# Tuning a nanobody against a DUF2283 domain-containing protein

The target is a DUF2283 domain-containing protein: MATTKIENTLKEVYGLVSHFIKMPETKMWVDYDKEADVLYINFKRPQKATDSEMLENGVLLRYKETELVGITVLEASRGKRKENTCGKGIC

The starting nanobody, numbered sequentially rather than by an antibody scheme: QLQLVESGGGLVQAGGSMRLSCAASRNTDNYLMGWHRQAPGKQRELVAHILETFTSEADSVKGRFTISRDNTKNTVYLQMNSLKVEDTAVYYCAAKDTDLGEYYWGQGTQVTVSS

In silico complex, binder last:
Amino acid sequence: MATTKIENTLKEVYGLVSHFIKMPETKMWVDYDKEADVLYINFKRPQKATDSEMLENGVLLRYKETELVGITVLEASRGKRKENTCGKGIC
Amino acid sequence: QLQLVESGGGLVQAGGSMRLSCAASRNTDNYLMGWHRQAPGKQRELVAHILETFTSEADSVKGRFTISRDNTKNTVYLQMNSLKVEDTAVYYCAAKDTDLGEYYWGQGTQVTVSS
Repeated sequence: MATTKIENTLKEVYGLVSHFIKMPETKMWVDYDKEADVLYINFKRPQKATDSEMLENGVLLRYKETELVGITVLEASRGKRKENTCGKGIC
Repeated sequence: QLQLVESGGGLVQAGGSMRLSCAASRNTDNYLMGWHRQAPGKQRELVAHILETFTSEADSVKGRFTISRDNTKNTVYLQMNSLKVEDTAVYYCAAKDTDLGEYYWGQGTQVTVSS
């Protein structure tokens, strides 16, 4: 049967399902480079990106011509970029 | 197929400065470029990396080391100031293709800081 580690992993997966099914692609490849703290998300493999756009929050959008083919998240463990600290109706 | 060649290492006294260079065999705009180091008997560790305009340096070297690059020369630099004996290591240039490719590594350049 599932161990506590497996149960915790399942909880993370349950939280991800609604987000995964909303993604622009049905196949995704994810690589977390723990030492560099960089998360790679590819929507095509090989992505063969020809252009990119760095957002202010350390998220890099990767394009092949005009098609979004991947997203790279720098300093991925830094949580504040991923949350709206103002929240709806507070600001 | 991507080749990385480090240069600029050597012997330097504590408190001194040194600049390492990493020449790439082709354009690296789509790579997370970085410097790693390995001291004798230790695991290799990330020192600094750069992707586009984003740079980051490890806490142990922040304020002393600066990563930069010149895209016209396909070259990445590590400026090392206020060097300490504990900075002694082999320094490796690394490139990670953001397309989930493996790391490409240079041969390494020895940096020795004497007191």

Every structure and binding verdict here is a prediction from a modeled interface, not a measurement.

## Design 1: positions 51 and 56

The binder takes two CDR2 substitutions, L to Y at position 51 and S to N at position 56. L51 rests against target L60, while S56 grazes target E75. In silico, the pair should lower affinity, so the starting sequence remains the working design. No reliable pose emerges, though tyrosine may be too bulky for this hydrophobic contact.

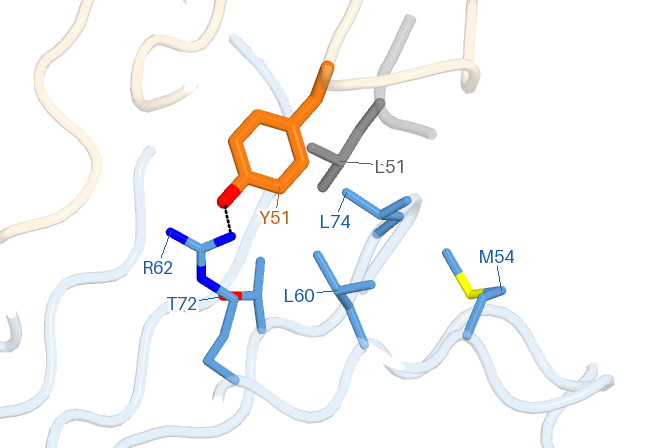
L to Y at binder position 51, with the old side chain gray, the new one orange, and target residues including M54, L60 and L74 blue. Only one of the repeated predictions is pictured each time, with dashes for its possible hydrogen bonds; the text follows the consensus of the predictions, so the two can differ.

## Design 2: positions 54 and 98

Next come F to L at position 54 in CDR2 and T to R at position 98 in CDR3. F54 lies against target L74 and E75; T98 touches target Y40 and hydrogen-bonds to target R62. The computed verdict is strongly detrimental, and both are dropped. The pose is uncertain, but an arginine near target R62 could suffer charge repulsion.

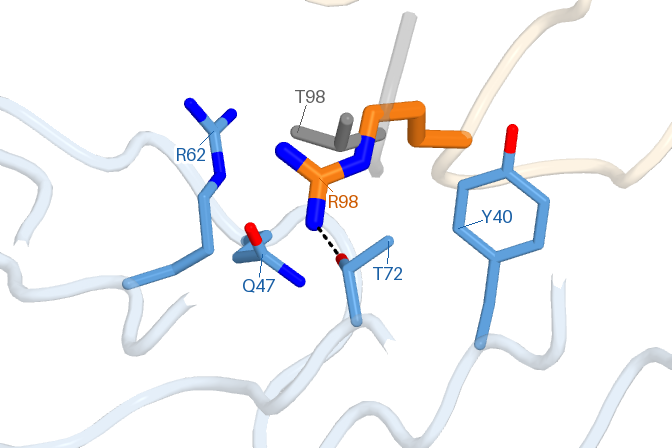
T to R at position 98, with target Y40 and R62.

## Design 3: positions 100 and 101

CDR3 receives L to Y at position 100 and G to L at position 101. L100 sits against target W29, D31, Y40 and N42, while G101 has no lasting contact. In the model, this variant performs far better than the working design and replaces it.

L101 takes over the patch that L100 held, and Y100 lies against target R45 and P46, making a backbone hydrogen bond to the arginine. Binder D99 also gains bonds to the backbone of target Q47 and K48. The loop probably benefits from covering an extra surface while keeping a leucine on the original one.

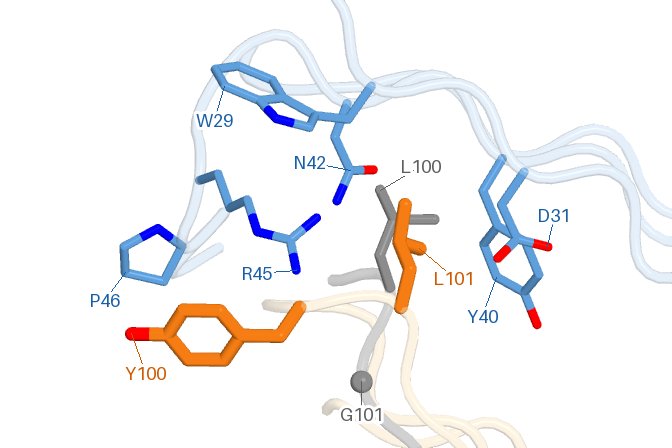
L to Y at position 100 and G to L at position 101, with target W29, Y40, R45 and P46.

## Design 4: positions 52 and 101

This design combines E to P at position 52 in CDR2 with L to V at position 101. E52 hydrogen-bonds to target S52 and forms a salt bridge with target R62; L101 covers the patch around target Y40. The predicted effect on binding is highly unfavorable, and neither is kept. Proline makes no stable contact, and the shorter valine reaches only target D31 and Y40. Both losses plausibly contribute.

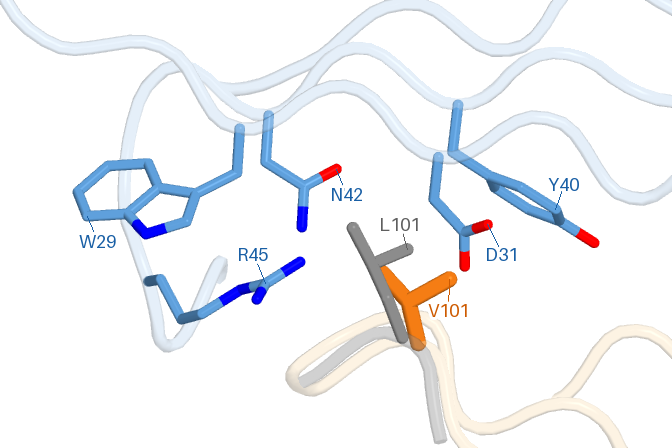
L to V at position 101, with target W29, D31, Y40 and N42.

## Design 5: positions 51 and 101

Two leucines become acidic: L to D at position 51 and L to E at position 101. L51 touches target L60, and L101 touches target W29, D31, Y40 and N42. The change greatly destabilizes the modeled complex, so both leucines stay. No dependable pose is available, but burying charges is generally costly, and E101 could repel target D31.

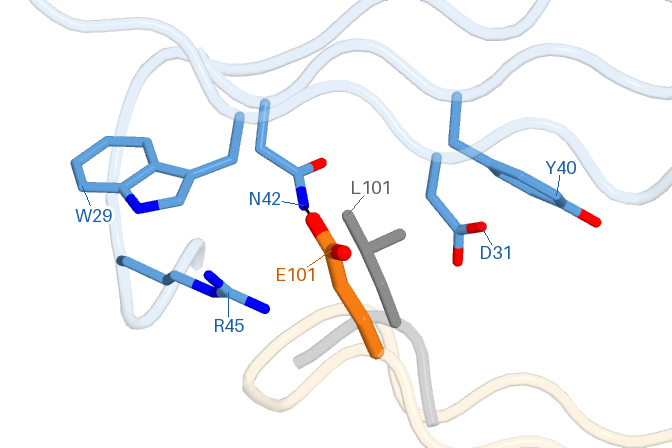
L to E at position 101, with target W29, D31 and Y40.

## Design 6: positions 54 and 96

Here the substitutions are F to L at position 54 and K to L at position 96 in CDR3. F54 spans target M54, L74 and E75, while K96 forms a salt bridge with target D31 and leans on target Y40. The variant is predicted to be affinity-lowering and is set aside. L54 only brushes target M54, and L96 keeps the tyrosine contact without the salt bridge. Reduced packing and the lost charge pair are both likely costs.

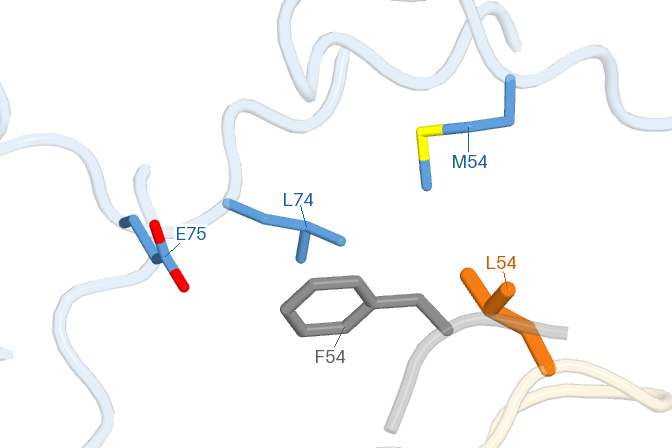
F to L at position 54, with target M54, L74 and E75.

## Design 7: positions 100 and 103

CDR3 takes Y to D at position 100 and Y to T at position 103. Y100 lies on target R45 and P46, and Y103 touches and hydrogen-bonds to target D33. By computation, these substitutions should lower affinity, so the working design stands. Neither new residue holds a contact, suggesting that the shorter side chains cannot span the distances the tyrosines do.

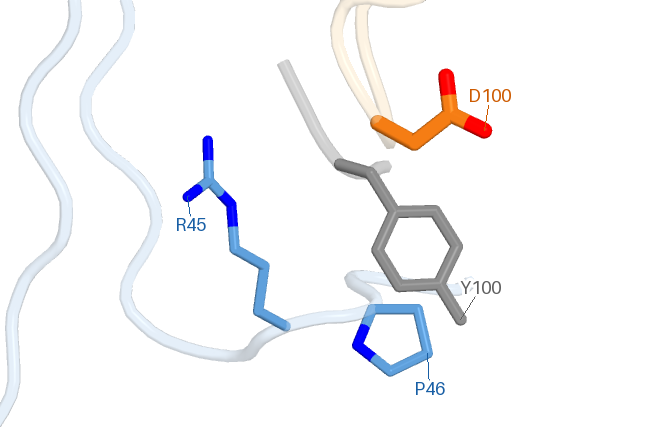
Y to D at position 100, with target R45 and P46.

## Design 8: positions 54 and 101

F to Y at position 54 accompanies L to D at position 101. F54 contacts target M54, L74 and E75, and L101 fills the patch that includes target D31. The modeled verdict is severely detrimental, and the pair is discarded. Y54 adds a hydrogen bond to target E75, but D101 places a negative charge beside target D31. That repulsion and the loss of leucine packing are the likelier causes.

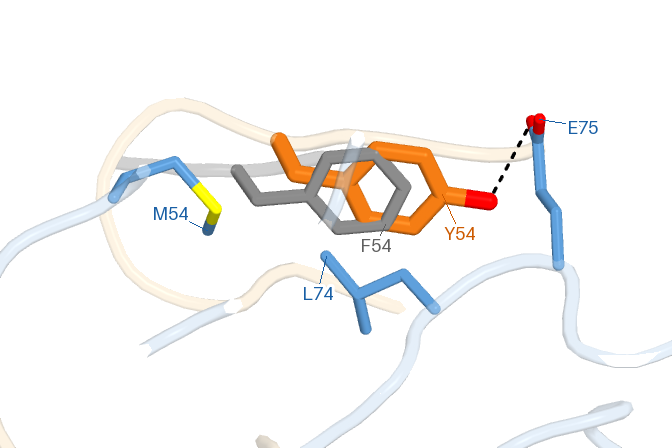
F to Y at position 54, with target M54, L74 and E75.

## Design 9: positions 54 and 98

F to Y at position 54 now comes with T to Y at position 98. F54 rests on target M54, L74 and E75; T98 hydrogen-bonds to target R62 and, through its backbone, to target N42. The variant is predicted to perform better than the working design, and both substitutions carry forward.

Y54 hydrogen-bonds to target E75. Y98 keeps the backbone bond and lies against target Y40 and R62, giving up the hydrogen bond to the arginine. The added polar contact, the broader packing or both may explain the gain.

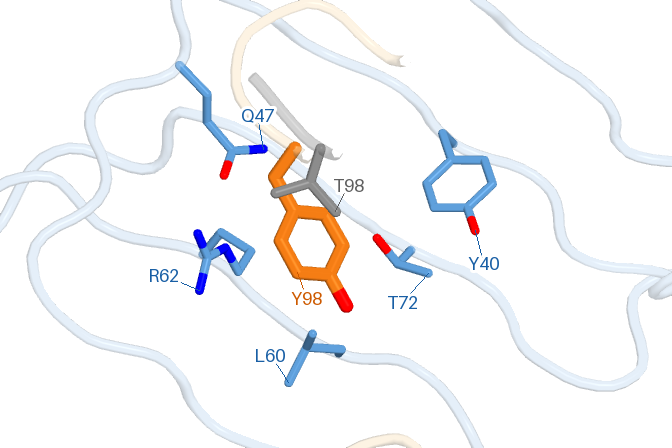
T to Y at position 98, with target Y40, L60 and R62.

## Design 10: positions 54 and 100

The substitutions are Y to F at position 54 and Y to L at position 100. Y54 hydrogen-bonds to target E75, and Y100 covers target R45 and P46. The expected effect on binding is unfavorable, so both tyrosines remain. F54 still touches target L74 and E75 but lacks the bonding hydroxyl, while L100 merely skims target R45. Each site appears to lose some grip.

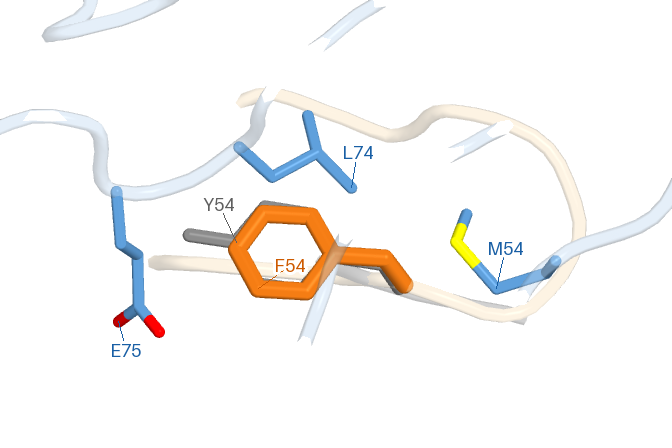
Y to F at position 54, with target L74 and E75.

## Design 11: positions 49 and 100

This design pairs H to K at position 49 in CDR2 with Y to T at position 100. H49 sits against target A36, and Y100 against target R45 and P46. The pair sharply destabilizes the predicted complex and is not retained. K49 hydrogen-bonds to the backbone of target A36, and the T100 backbone bonds to target R45. These bonds apparently fail to replace the packing of two rings.

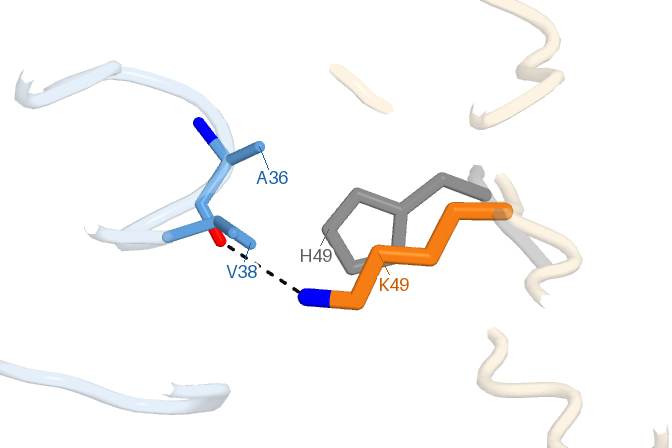
H to K at position 49, with target A36 and V38.

## Design 12: positions 96 and 101

CDR3 receives K to R at position 96 and L to Y at position 101. K96 pairs with target D31, and L101 contacts target D31, Y40 and N42. The prediction classes this variant as affinity-lowering, leaving the working design unchanged.

R96 bridges to both target D31 and D33, and Y101 hydrogen-bonds to target N42 and the backbone of target W29. These richer contacts do not explain the result. Binder D99 does lose its bonds to the backbone of target Q47 and K48, so the larger residues may displace the loop.

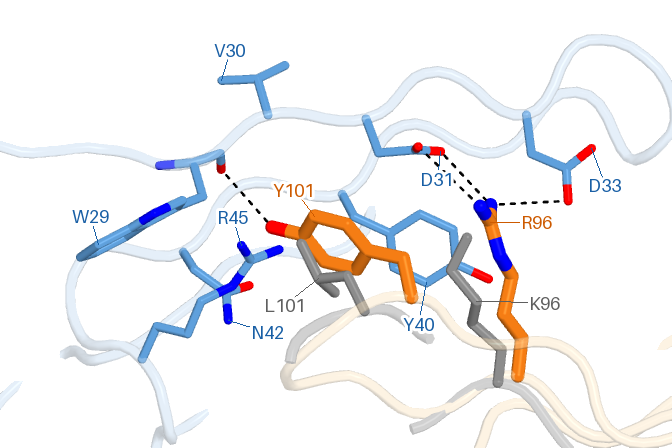
L to Y at position 101 and K to R at position 96, with target W29, D31, D33 and N42.

## Design 13: positions 52 and 98

Next are E to H at position 52 and Y to W at position 98. E52 touches target M54, and Y98 lies on target Y40 and R62. In silico, the pair should reduce affinity, and neither is adopted. H52 makes only glancing contacts, W98 extends to target L60, and binder D99 loses a backbone bond to target N42. Histidine may fit loosely, or tryptophan may crowd the loop.

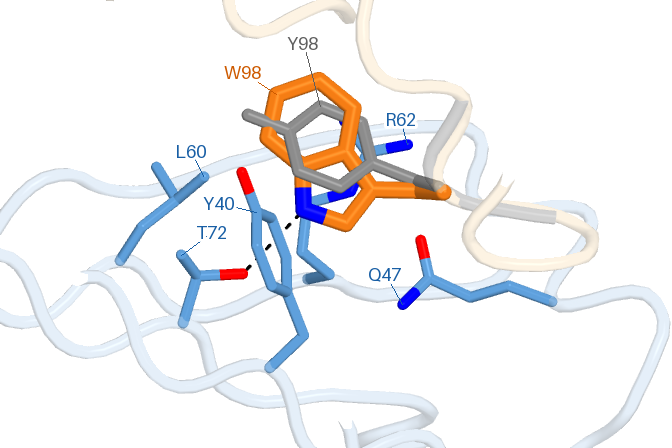
Y to W at position 98, with target Y40, L60 and R62.

## Design 14: positions 54 and 100

Y to F at position 54 joins Y to T at position 100. Y54 bonds to target E75, while Y100 rests on target R45 and P46. The computed verdict is strongly detrimental, so the tyrosines stay. F54 touches target M54 and L74 but leaves target E75, and T100 offers only a backbone bond to target R45. Binder L46 and H49 also lose contacts, hinting that the local losses shift the wider interface.

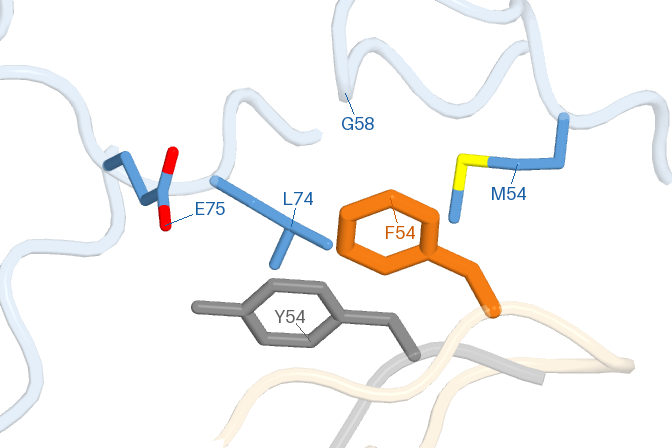
Y to F at position 54, with target M54, G58, L74 and E75.

## Design 15: positions 100 and 103

The loop takes Y to P at position 100 and Y to N at position 103. Y100 contacts target R45 and P46, and Y103 hydrogen-bonds to target D33. In the model, the variant performs far worse than the working design and is dropped. Neither replacement engages the target consistently. Proline also restricts the backbone, which may compound the loss of both rings.

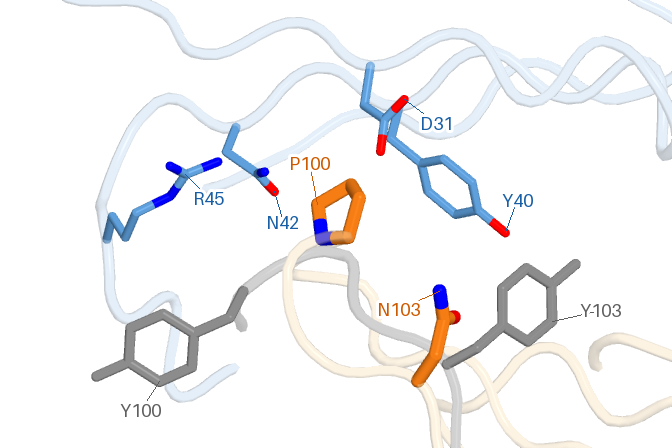
Y to P at position 100 and Y to N at position 103, with the old binder laid onto the new pose beside target D31, Y40, N42 and R45.

## Design 16: positions 52 and 98

Here E to K at position 52 is combined with Y to T at position 98. E52 touches target M54, and Y98 covers target Y40 and R62. The predicted effect on binding is unfavorable, and the working design holds. K52 lies against target M54 and L60, while T98 hydrogen-bonds to target R62 but loses the ring's packing. That loss may matter, as may a positive charge near the target arginine.

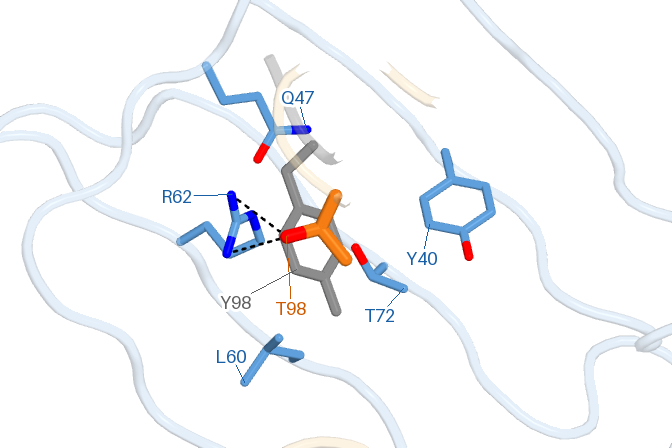
Y to T at position 98, with target Y40, L60 and R62.

## Design 17: positions 57 and 98

This design makes E to Y at position 57 in CDR2 and Y to I at position 98. E57 has no persistent contact; Y98 lies on target Y40 and R62 and bonds through its backbone to target N42. The pair stabilizes the modeled complex, and the variant becomes the working design.

I98 keeps both packing partners, and Y57 just brushes target R78. In the binder framework, H36 and R44 take over from L46 at target E35. Isoleucine may supply enough nonpolar surface with less bulk, but its share cannot be separated from that of Y57.

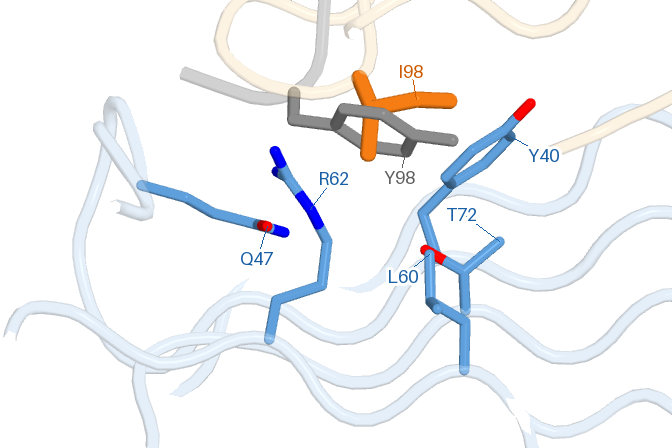
Y to I at position 98, with target Y40, L60 and R62.

## Design 18: positions 30 and 56

The substitutions are N to Y at position 30 in CDR1 and S to N at position 56. N30 hydrogen-bonds to target R62, and S56 touches target E75. The variant is predicted to be strongly affinity-lowering and is not kept. N56 preserves its contact, but Y30 loses the bond and only grazes target A49 and R62. Binder L51 also slips off target M54 and L74, so the larger side chains may disturb the surrounding fit.

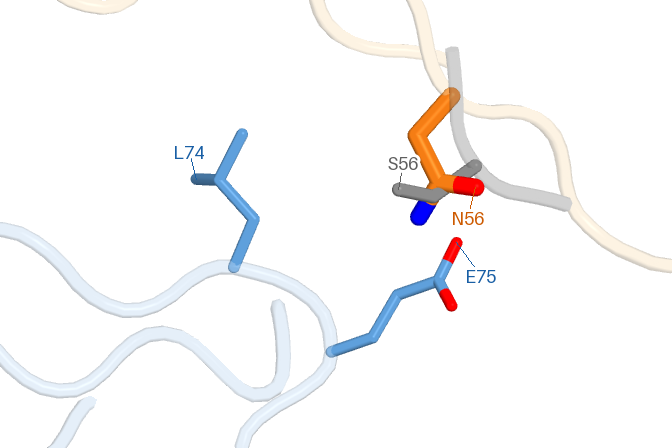
S to N at position 56, with target L74 and E75.

## What this target wants from a binder

Design 17 is the best overall, with far better predicted binding than the start. It carries Y54, Y57, I98, Y100 and L101.

Its sequence: QLQLVESGGGLVQAGGSMRLSCAASRNTDNYLMGWHRQAPGKQRELVAHILETYTSYADSVKGRFTISRDNTKNTVYLQMNSLKVEDTAVYYCAAKDIDYLEYYWGQGTQVTVSS

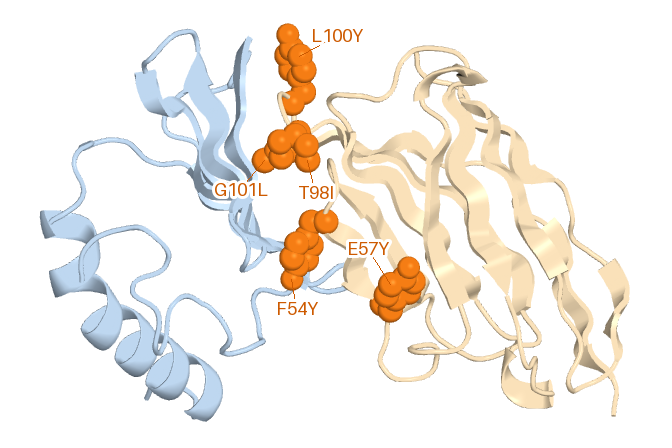
The whole final complex, with the target pale blue, the binder pale orange, and side chains that differ from the start as orange spheres.

The predictions favor a CDR3 that covers both the strand surface around target Y40 and the loop at target P46. In the binder, that means leucine at 101, tyrosine at 100, and a substantial uncharged side chain at 98, either isoleucine or tyrosine. Binder K96 and Y103 meet the acidic patch at target D31 and D33, while binder D99 holds the target backbone from Q47 to A49.

In CDR2, the models favor L51 against target M54, L60 and L74, E52 within bonding reach of target S52, and Y54 with its ring on target L74 and its hydroxyl at target E75. Binder N30 bonds to target R62, and framework H36 and R44 engage target E35. The role of binder Y57 remains unclear.

The predictions disfavor acidic residues at binder positions 51 and 101, arginine or tryptophan at 98, valine or tyrosine at 101, a bulky ring at 30, and loss of the rings at 54, 100 or 103. Because every design changes two residues, each single-position preference is an inference.